A binder for the Fe2OG dioxygenase domain of human alkB homolog 3 has two kinds of chemistry to satisfy at this site. Beta strands offer backbone groups that need hydrogen-bond partners, while nonpolar side chains, interspersed with charged ones, offer a surface to cover.

Target sequence: TFNSLLCNLYRNEKDSVDWHSDDEPSLGRCPIIASLSFGATRTFEMRKKPPPEENGDYTYVERVKIPLDHGTLLIMEGATQADWQHRVPKEYHSREPRVNLTFRTVY

Starting minibinder, 87 residues: QARLRILRPPDDDPAALADRAREFVPGVRAKPSRERRDELARLLESLRRDSEGDARERRRRYTRALVEFLESREPGRRDGDVGTLEI

Backbone model:
């Protein structure tokens, strides 16, 4: 029941997206986000947001690394955007292109 | 509670990948027009029907076709920036 699509092209290892969450209000509470990967494998990283009393200190937060291979469908749901950030860091080895199709529901 | 689901096909099957994408595309509300959505849908159908070569060759053609689709619509972006196209 997705109604929007964002396509992302990573031309090579230098293309990256820094830490962020998909938390704009139009996505509602606890959005369900589907990500379908084509081409080169890239590492998808998530890190948990620290509680407010730790003043944005990410030293001790929970971290996850997920290889997104060609053909992988990643579904994020629940508090993934409220409680976590994600990124696709640049890599230091030559990489062929990757395309990602991100499906979301906009309200 | 945060929940991740990761689904990987058992084989690298170009038809299966295209089928996954095709399940979601019809619901997308393209703005300002349906042109981009319809072009992508036609591309995915074409890729689904492509049975030439081995799986590695088909994967490369799939990816190249999608790259060309996206690059033709966002020329001239900076090094390091991810190309982004909203359908």
């Amino acid at each position: 029941t997705f109604n929007s699509l964002l396509c992302n092209l990573y031309r090579n290892e230098k293309d990256s997206v820094d830490w962020h969450s998909d938390d704009e209000p139009s996505l509602g509470r606890c959005p369900i986000i589907a990500s379908l990967s084509f081409g080169a494998t890239r590492t998808f990283e998530m890190r948990k947001k620290p509680p407010p009393e730790e003043n944005g200190d990410y030293t001790y937060v929970e971290r996850v690394k997920i290889p997104l291979d060609h053909g992988t469908l990643l579904i994020m749901e629940g508090a993934t955007q409220a409680d976590w950030q994600h990124r696709v860091p640049k890599e230091y080895h030559s990489r062929e292109p990757r395309v990602n199709l991100t499906f979301r529901t906009v309200y | 509670q945060a929940r991740l689901r990761i689904l990987r096909p058992p084989d690298d099957d170009p038809a299966a990948l295209a089928d996954r994408a095709r399940e979601f595309v019809p619901g997308v509300r393209a703005k300002p027009s349906r042109e981009r959505r319809d072009e992508l849908a036609r591309l995915l159908e074409s890729l689904r029907r492509d049975s030439e070569g081995d799986a590695r060759e088909r994967r490369r053609r799939y990816t190249r076709a999608l790259v060309e689709f996206l690059e033709s619509r966002e020329p001239g972006r900076r090094d390091g920036d991810v190309g982004t196209l909203e359908i």

All structures and binding outcomes here were predicted by computer, not measured.

In the starting model, the binder's first strand paired with target L73, I75 and E77, and its third strand with target L5, C7 and L9. Its first and third helices covered nonpolar target residues, including F38, V99 and F103. In each round, a script made several replacements in the baseline, the best binder so far.

## Round 1: The first helix and preceding loop

Together, D11->V, L17->F and G27->E were expected to hurt greatly. The helix's new F17 kept leucine's contacts with target L36, F38, H70 and G71 and added S37. Position 11 remained without a steady partner, and position 27 only grazed the target. Elsewhere, binder R3 lost its salt bridge to target E77, and binder V25 left target F103. The bulkier ring may have shifted the fit.

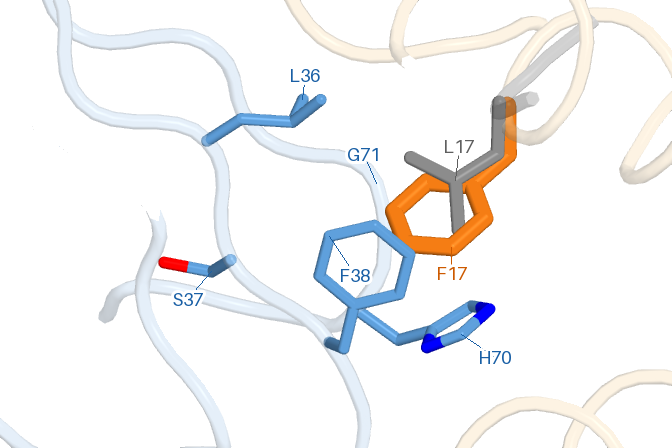
L17->F, with the old side chain gray, the new one orange, and target L36, S37, F38, H70 and G71 blue. Only one of the repeated predictions is pictured each time, with dashes for its possible hydrogen bonds; the text goes by what most predictions agree on, which may be fewer bonds.

## Round 2: Around the end of the first helix

The predicted effect of E23->A, V28->L and R29->I was neutral, so the baseline stayed. In the loop, L28 still lay against target N3, S4 and L5, but not F103. Binder I29 kept the backbone bond to target N3 while losing arginine's hydrogen bond to target V106. Position 23 had no lasting contact either way. New hydrogen bonds from binder R8, R20 and R59 may have offset the losses.

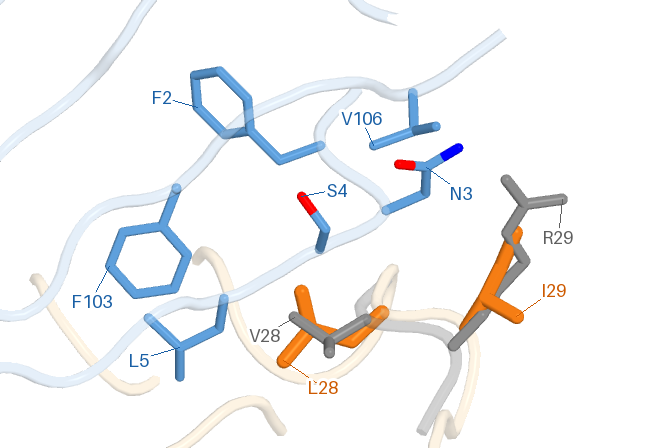
V28->L and R29->I beside target N3, S4, L5, F103 and V106.

## Round 3: Two phenylalanines

With Q1->F and A21->F, the design was inferior by the score. Position 1 kept its backbone bond to target A79. In the first helix, F21 rested on target L101 and F103, which alanine had hardly reached, but binder L17 lost target L36 and binder V25 lost target F103. The ring plausibly gained its contacts at its neighbours' expense.

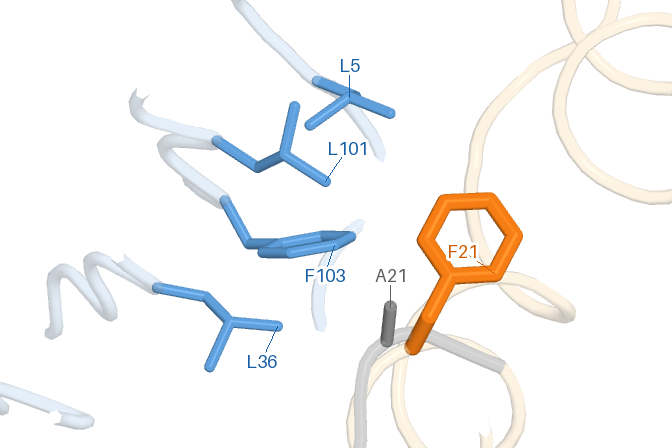
A21->F among target L5, L36, L101 and F103.

## Round 4: Two acids and a valine

L4->E, F24->V and R77->D had a strongly negative predicted effect. Binder L4 had nestled against target M46 and M76, a nonpolar patch ill suited to a carboxylate, and glutamate made only glancing contact. The smaller V24 kept target F103 but lost F2. Binder D77 gave up all of arginine's contacts, including a salt bridge to target D15. Any of the three could have contributed.

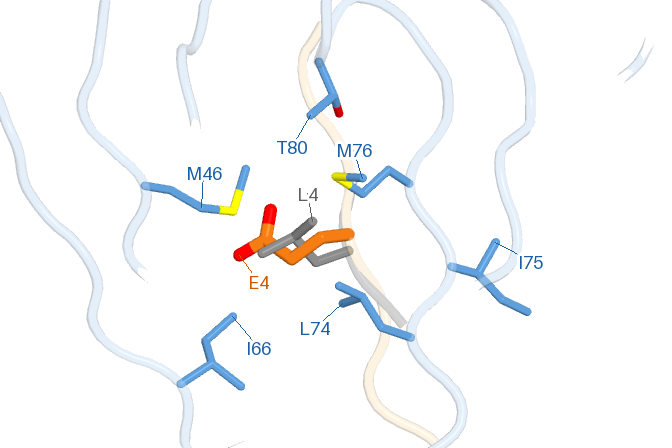
L4->E with target M46, I66, L74, I75, M76 and T80.

## Round 5: The second helix and third strand

The pair L40->V and G83->Y was expected to hurt. Position 40 still just brushed target L5. Binder Y83 preserved the backbone bond to target L9 and added packing against it. However, binder L17 and R20 both lost target L36, and binder V25 lost target F103. Those losses may matter, since the local contacts did not explain the result.

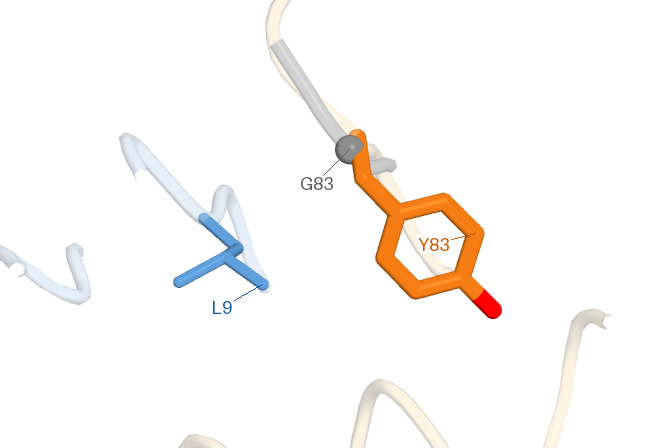
G83->Y next to target L9.

## Round 6: The first helix and the C terminus

L17->F, F24->Y and I87->L gave a design inferior by the score. This time F17 lost target L36, while Y24 added target A34 and L73, and L87 retained isoleucine's contacts. Just beyond the helix, binder R29 lost its backbone bond to target N3, suggesting that the larger side chains displaced the loop.

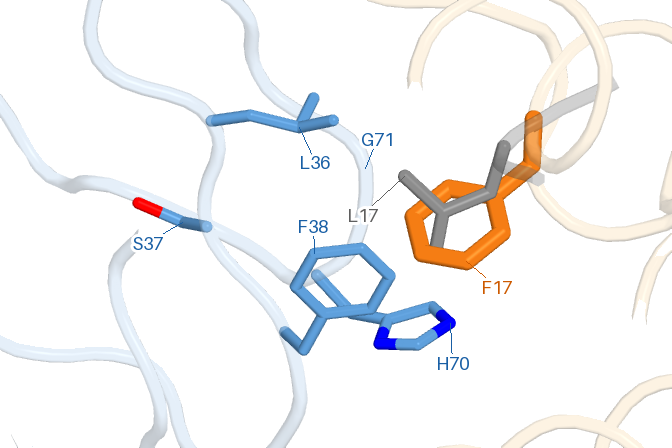
L17->F alongside target L36, S37, F38, H70 and G71.

## Round 7: Both termini and the third helix

Q1->E, R59->L and I87->L were expected to make little difference and were not kept. Both termini held their backbone bonds, although L87 lost its contact with target C7. Binder L59 leaned on target H70 as arginine had, so that contact apparently did not require a positive charge.

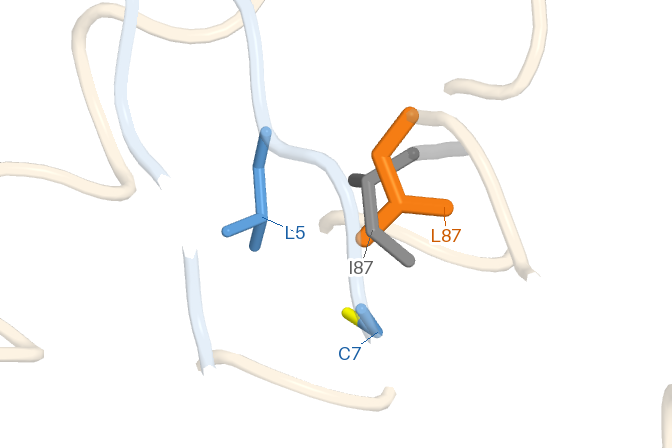
I87->L beside target L5 and C7.

## Round 8: Three larger side chains

The predicted effect of A2->M, L40->W and V82->Y was probably negative. Binder M2 added target M46, and W40 reached target L5, C7 and L101, whereas Y82 lost valine's contacts with target D15 and S16. Binder L17 also came away from target L36, F38 and G71. The extra bulk may have unseated the first helix.

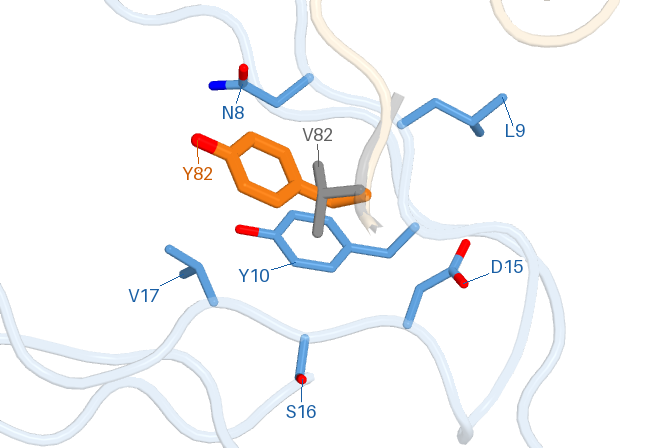
V82->Y with target N8, L9, Y10, D15, S16 and V17.

## Round 9: Alanine, serine and glycine

L17->A, G27->S and D81->G were expected to help, and all three entered the baseline. Binder A17 touched only target F38. At the helix's far end, S27 hydrogen-bonded to the backbone of target F2, which glycine had merely skimmed. Binder G81 kept its backbone bond to target R11. The new bond or reduced crowding may have outweighed losses such as binder R77's salt bridge to target D15, but no replacement was tested alone.

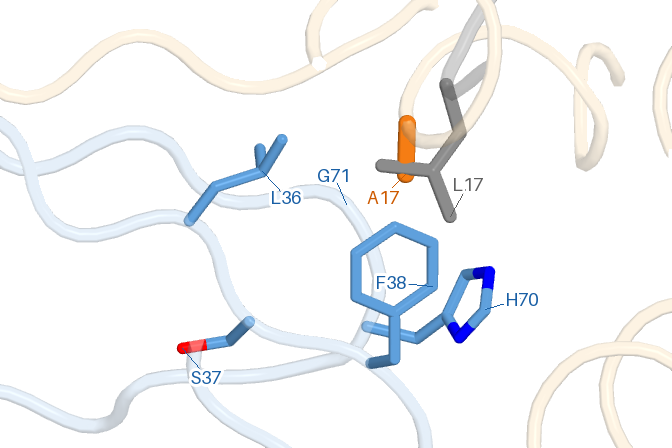
L17->A facing target L36, S37, F38, H70 and G71.

## Round 10: A helix proline and the following loop

A17->P, V28->L and R29->G had a slightly positive predicted effect and were carried forward. Binder P17 regained target L36, H70 and G71; proline offers a compact nonpolar ring and is often tolerated near a helix's start. Binder L28 retained valine's partners, and G29 kept the backbone bond to target N3 without arginine's packing. Binder R60 also gained a salt bridge to target E96.

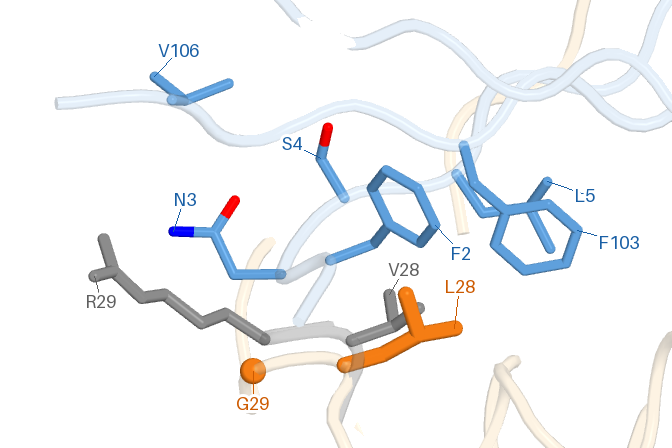
V28->L and R29->G near target N3, S4, L5, F103 and V106.

## Round 11: Two helices and the third strand

With S27->Q, E71->A and V82->L, the design was about level by the score, leaving the baseline unchanged. Binder Q27 traded the hydrogen bond to target F2 for contact with T1. Binder A71 let go of target L9, and L82 exchanged target D15 and S16 for V17. Either the lost contacts mattered little or the new ones compensated.

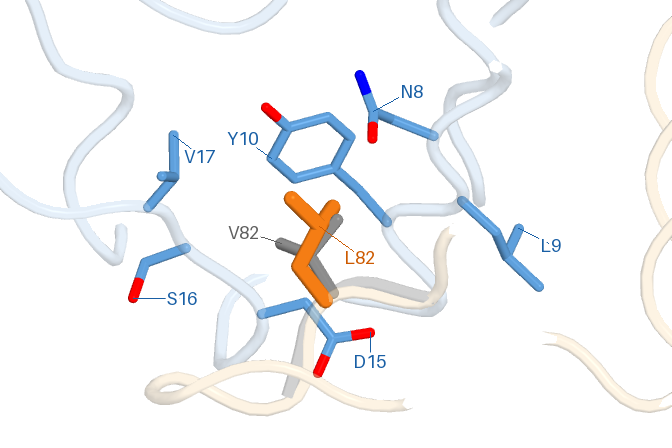
V82->L among target N8, L9, Y10, D15, S16 and V17.

## Round 12: Two loop positions

D11->P and G29->T produced a design superior by the score, which became the baseline. Neither position changed partners: P11 had no steady contact, and T29 kept the backbone bond to target N3. Next door, however, binder A30 gained both a backbone bond and packing with that same asparagine. Proline and threonine restrict the backbone more than the residues they replaced, so they may have steadied their loops.

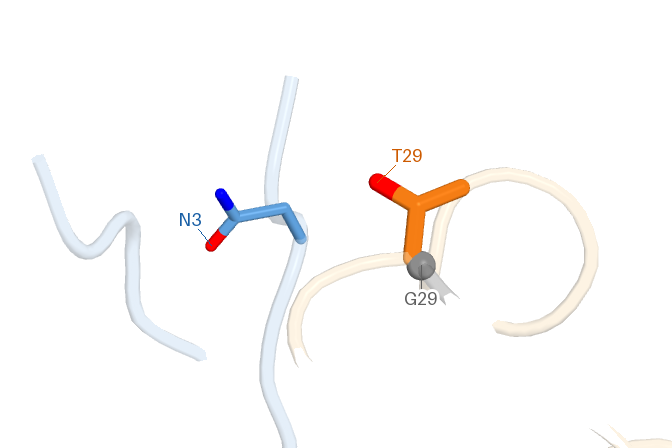
G29->T beside target N3.

## Round 13: The first strand and third helix

The predicted effect of L7->I and V67->W was negative. Binder I7 kept its backbone bond and packing with target L73. Binder W67 spread beyond target L9 and P97 onto Y10, R11 and V99. Meanwhile, binder L70 swapped target V99 for L9, and binder R3 lost its salt bridge to target E77. Tryptophan may have crowded a surface that valine already fitted.

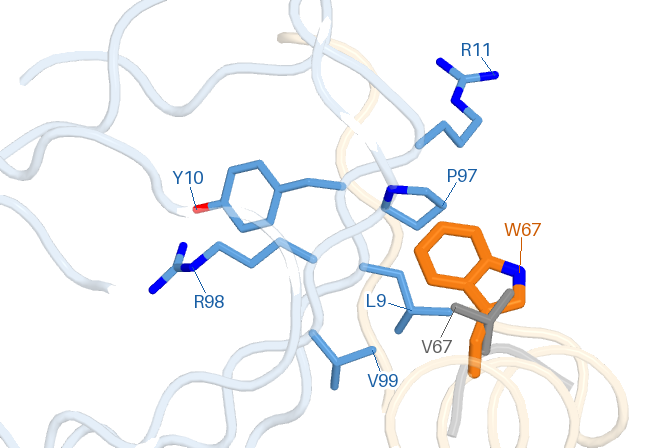
V67->W with target L9, Y10, R11, P97, R98 and V99.

## Round 14: A tryptophan and two isoleucines

I6->W, F24->I and R78->I were expected to hurt severely. Binder W6 touched target L74 as well as I66, and both isoleucines kept their predecessors' partners. Around the tryptophan, though, binder L4 lost target M76, L7 lost packing with target L73, and R8 lost its hydrogen bond to target T72. The large ring may have distorted the first strand's fit.

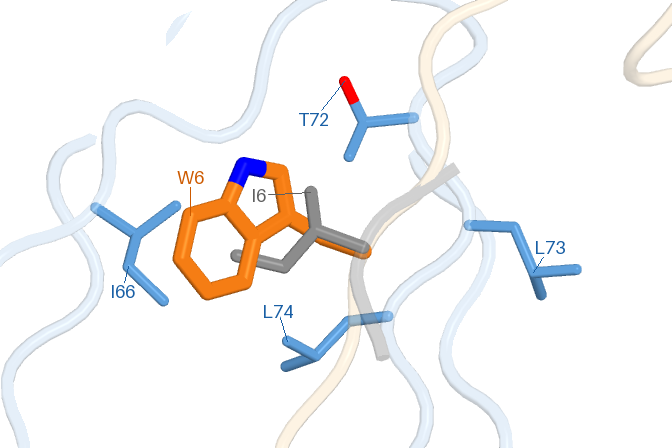
I6->W against target I66, T72, L73 and L74.

## Round 15: The first strand and first helix

L7->R, F24->I and S27->G left the design inferior by the score. Binder R7 held the backbone bond to target L73 but lost leucine's nonpolar contact with it. Binder G27 had no hydroxyl to offer target F2, and that hydrogen bond disappeared. Binder I24 again touched target F2 and F103, though it could not offer them aromatic packing.

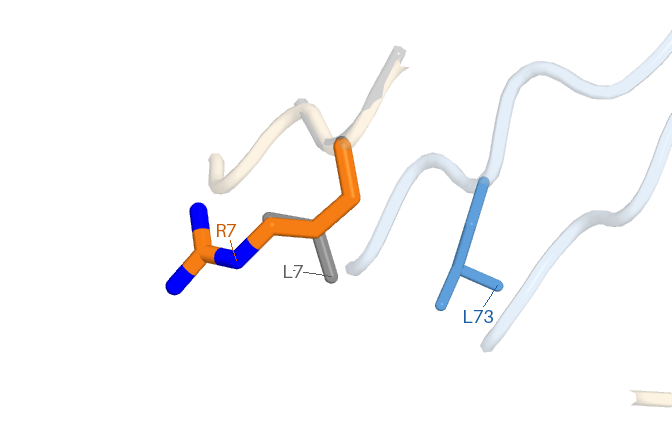
L7->R next to target L73.

## What this target wants from a binder

The best design came from round 12 and was far superior to the start by the score, with a confidently predicted interface. It carried D11->P, L17->P, G27->S, V28->L, R29->T and D81->G.

Final sequence: QARLRILRPPPDDPAAPADRAREFVPSLTAKPSRERRDELARLLESLRRDSEGDARERRRRYTRALVEFLESREPGRRDGGVGTLEI

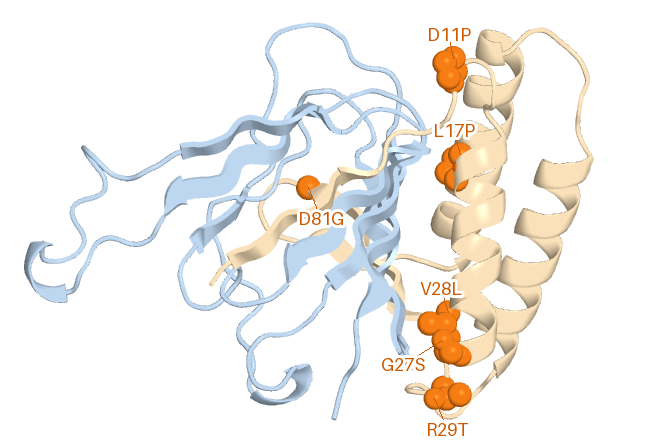
The final complex, with the target pale blue, the binder pale orange, and side chains that differ from the start as orange spheres.

The predictions favored backbone pairing through binder positions 3, 5 and 7 on one strand and 83, 85 and 87 on another, with loop positions 29 and 30 bonding to target N3. The first strand combined aliphatic L4, I6 and L7 with arginines at 3 and 5 for target E77, followed by R8 for target D69.

For packing, they favored a compact residue at binder position 17, phenylalanine at 24 against target F2 and F103, and moderate nonpolar side chains at 28, 66, 67, 70 and 82. Serine at 27, proline at 11 and threonine at 29 belonged to favored combinations, though their separate contributions remained unknown.

The predictions argued against added bulk: every round that introduced an aromatic residue was inferior or probably so, even when the ring gained contacts. Rounds that replaced binder F24 or put a charge at 4 or 7 also fell behind. Because replacements always came in groups, these patterns suggest what to avoid without proving any single cause.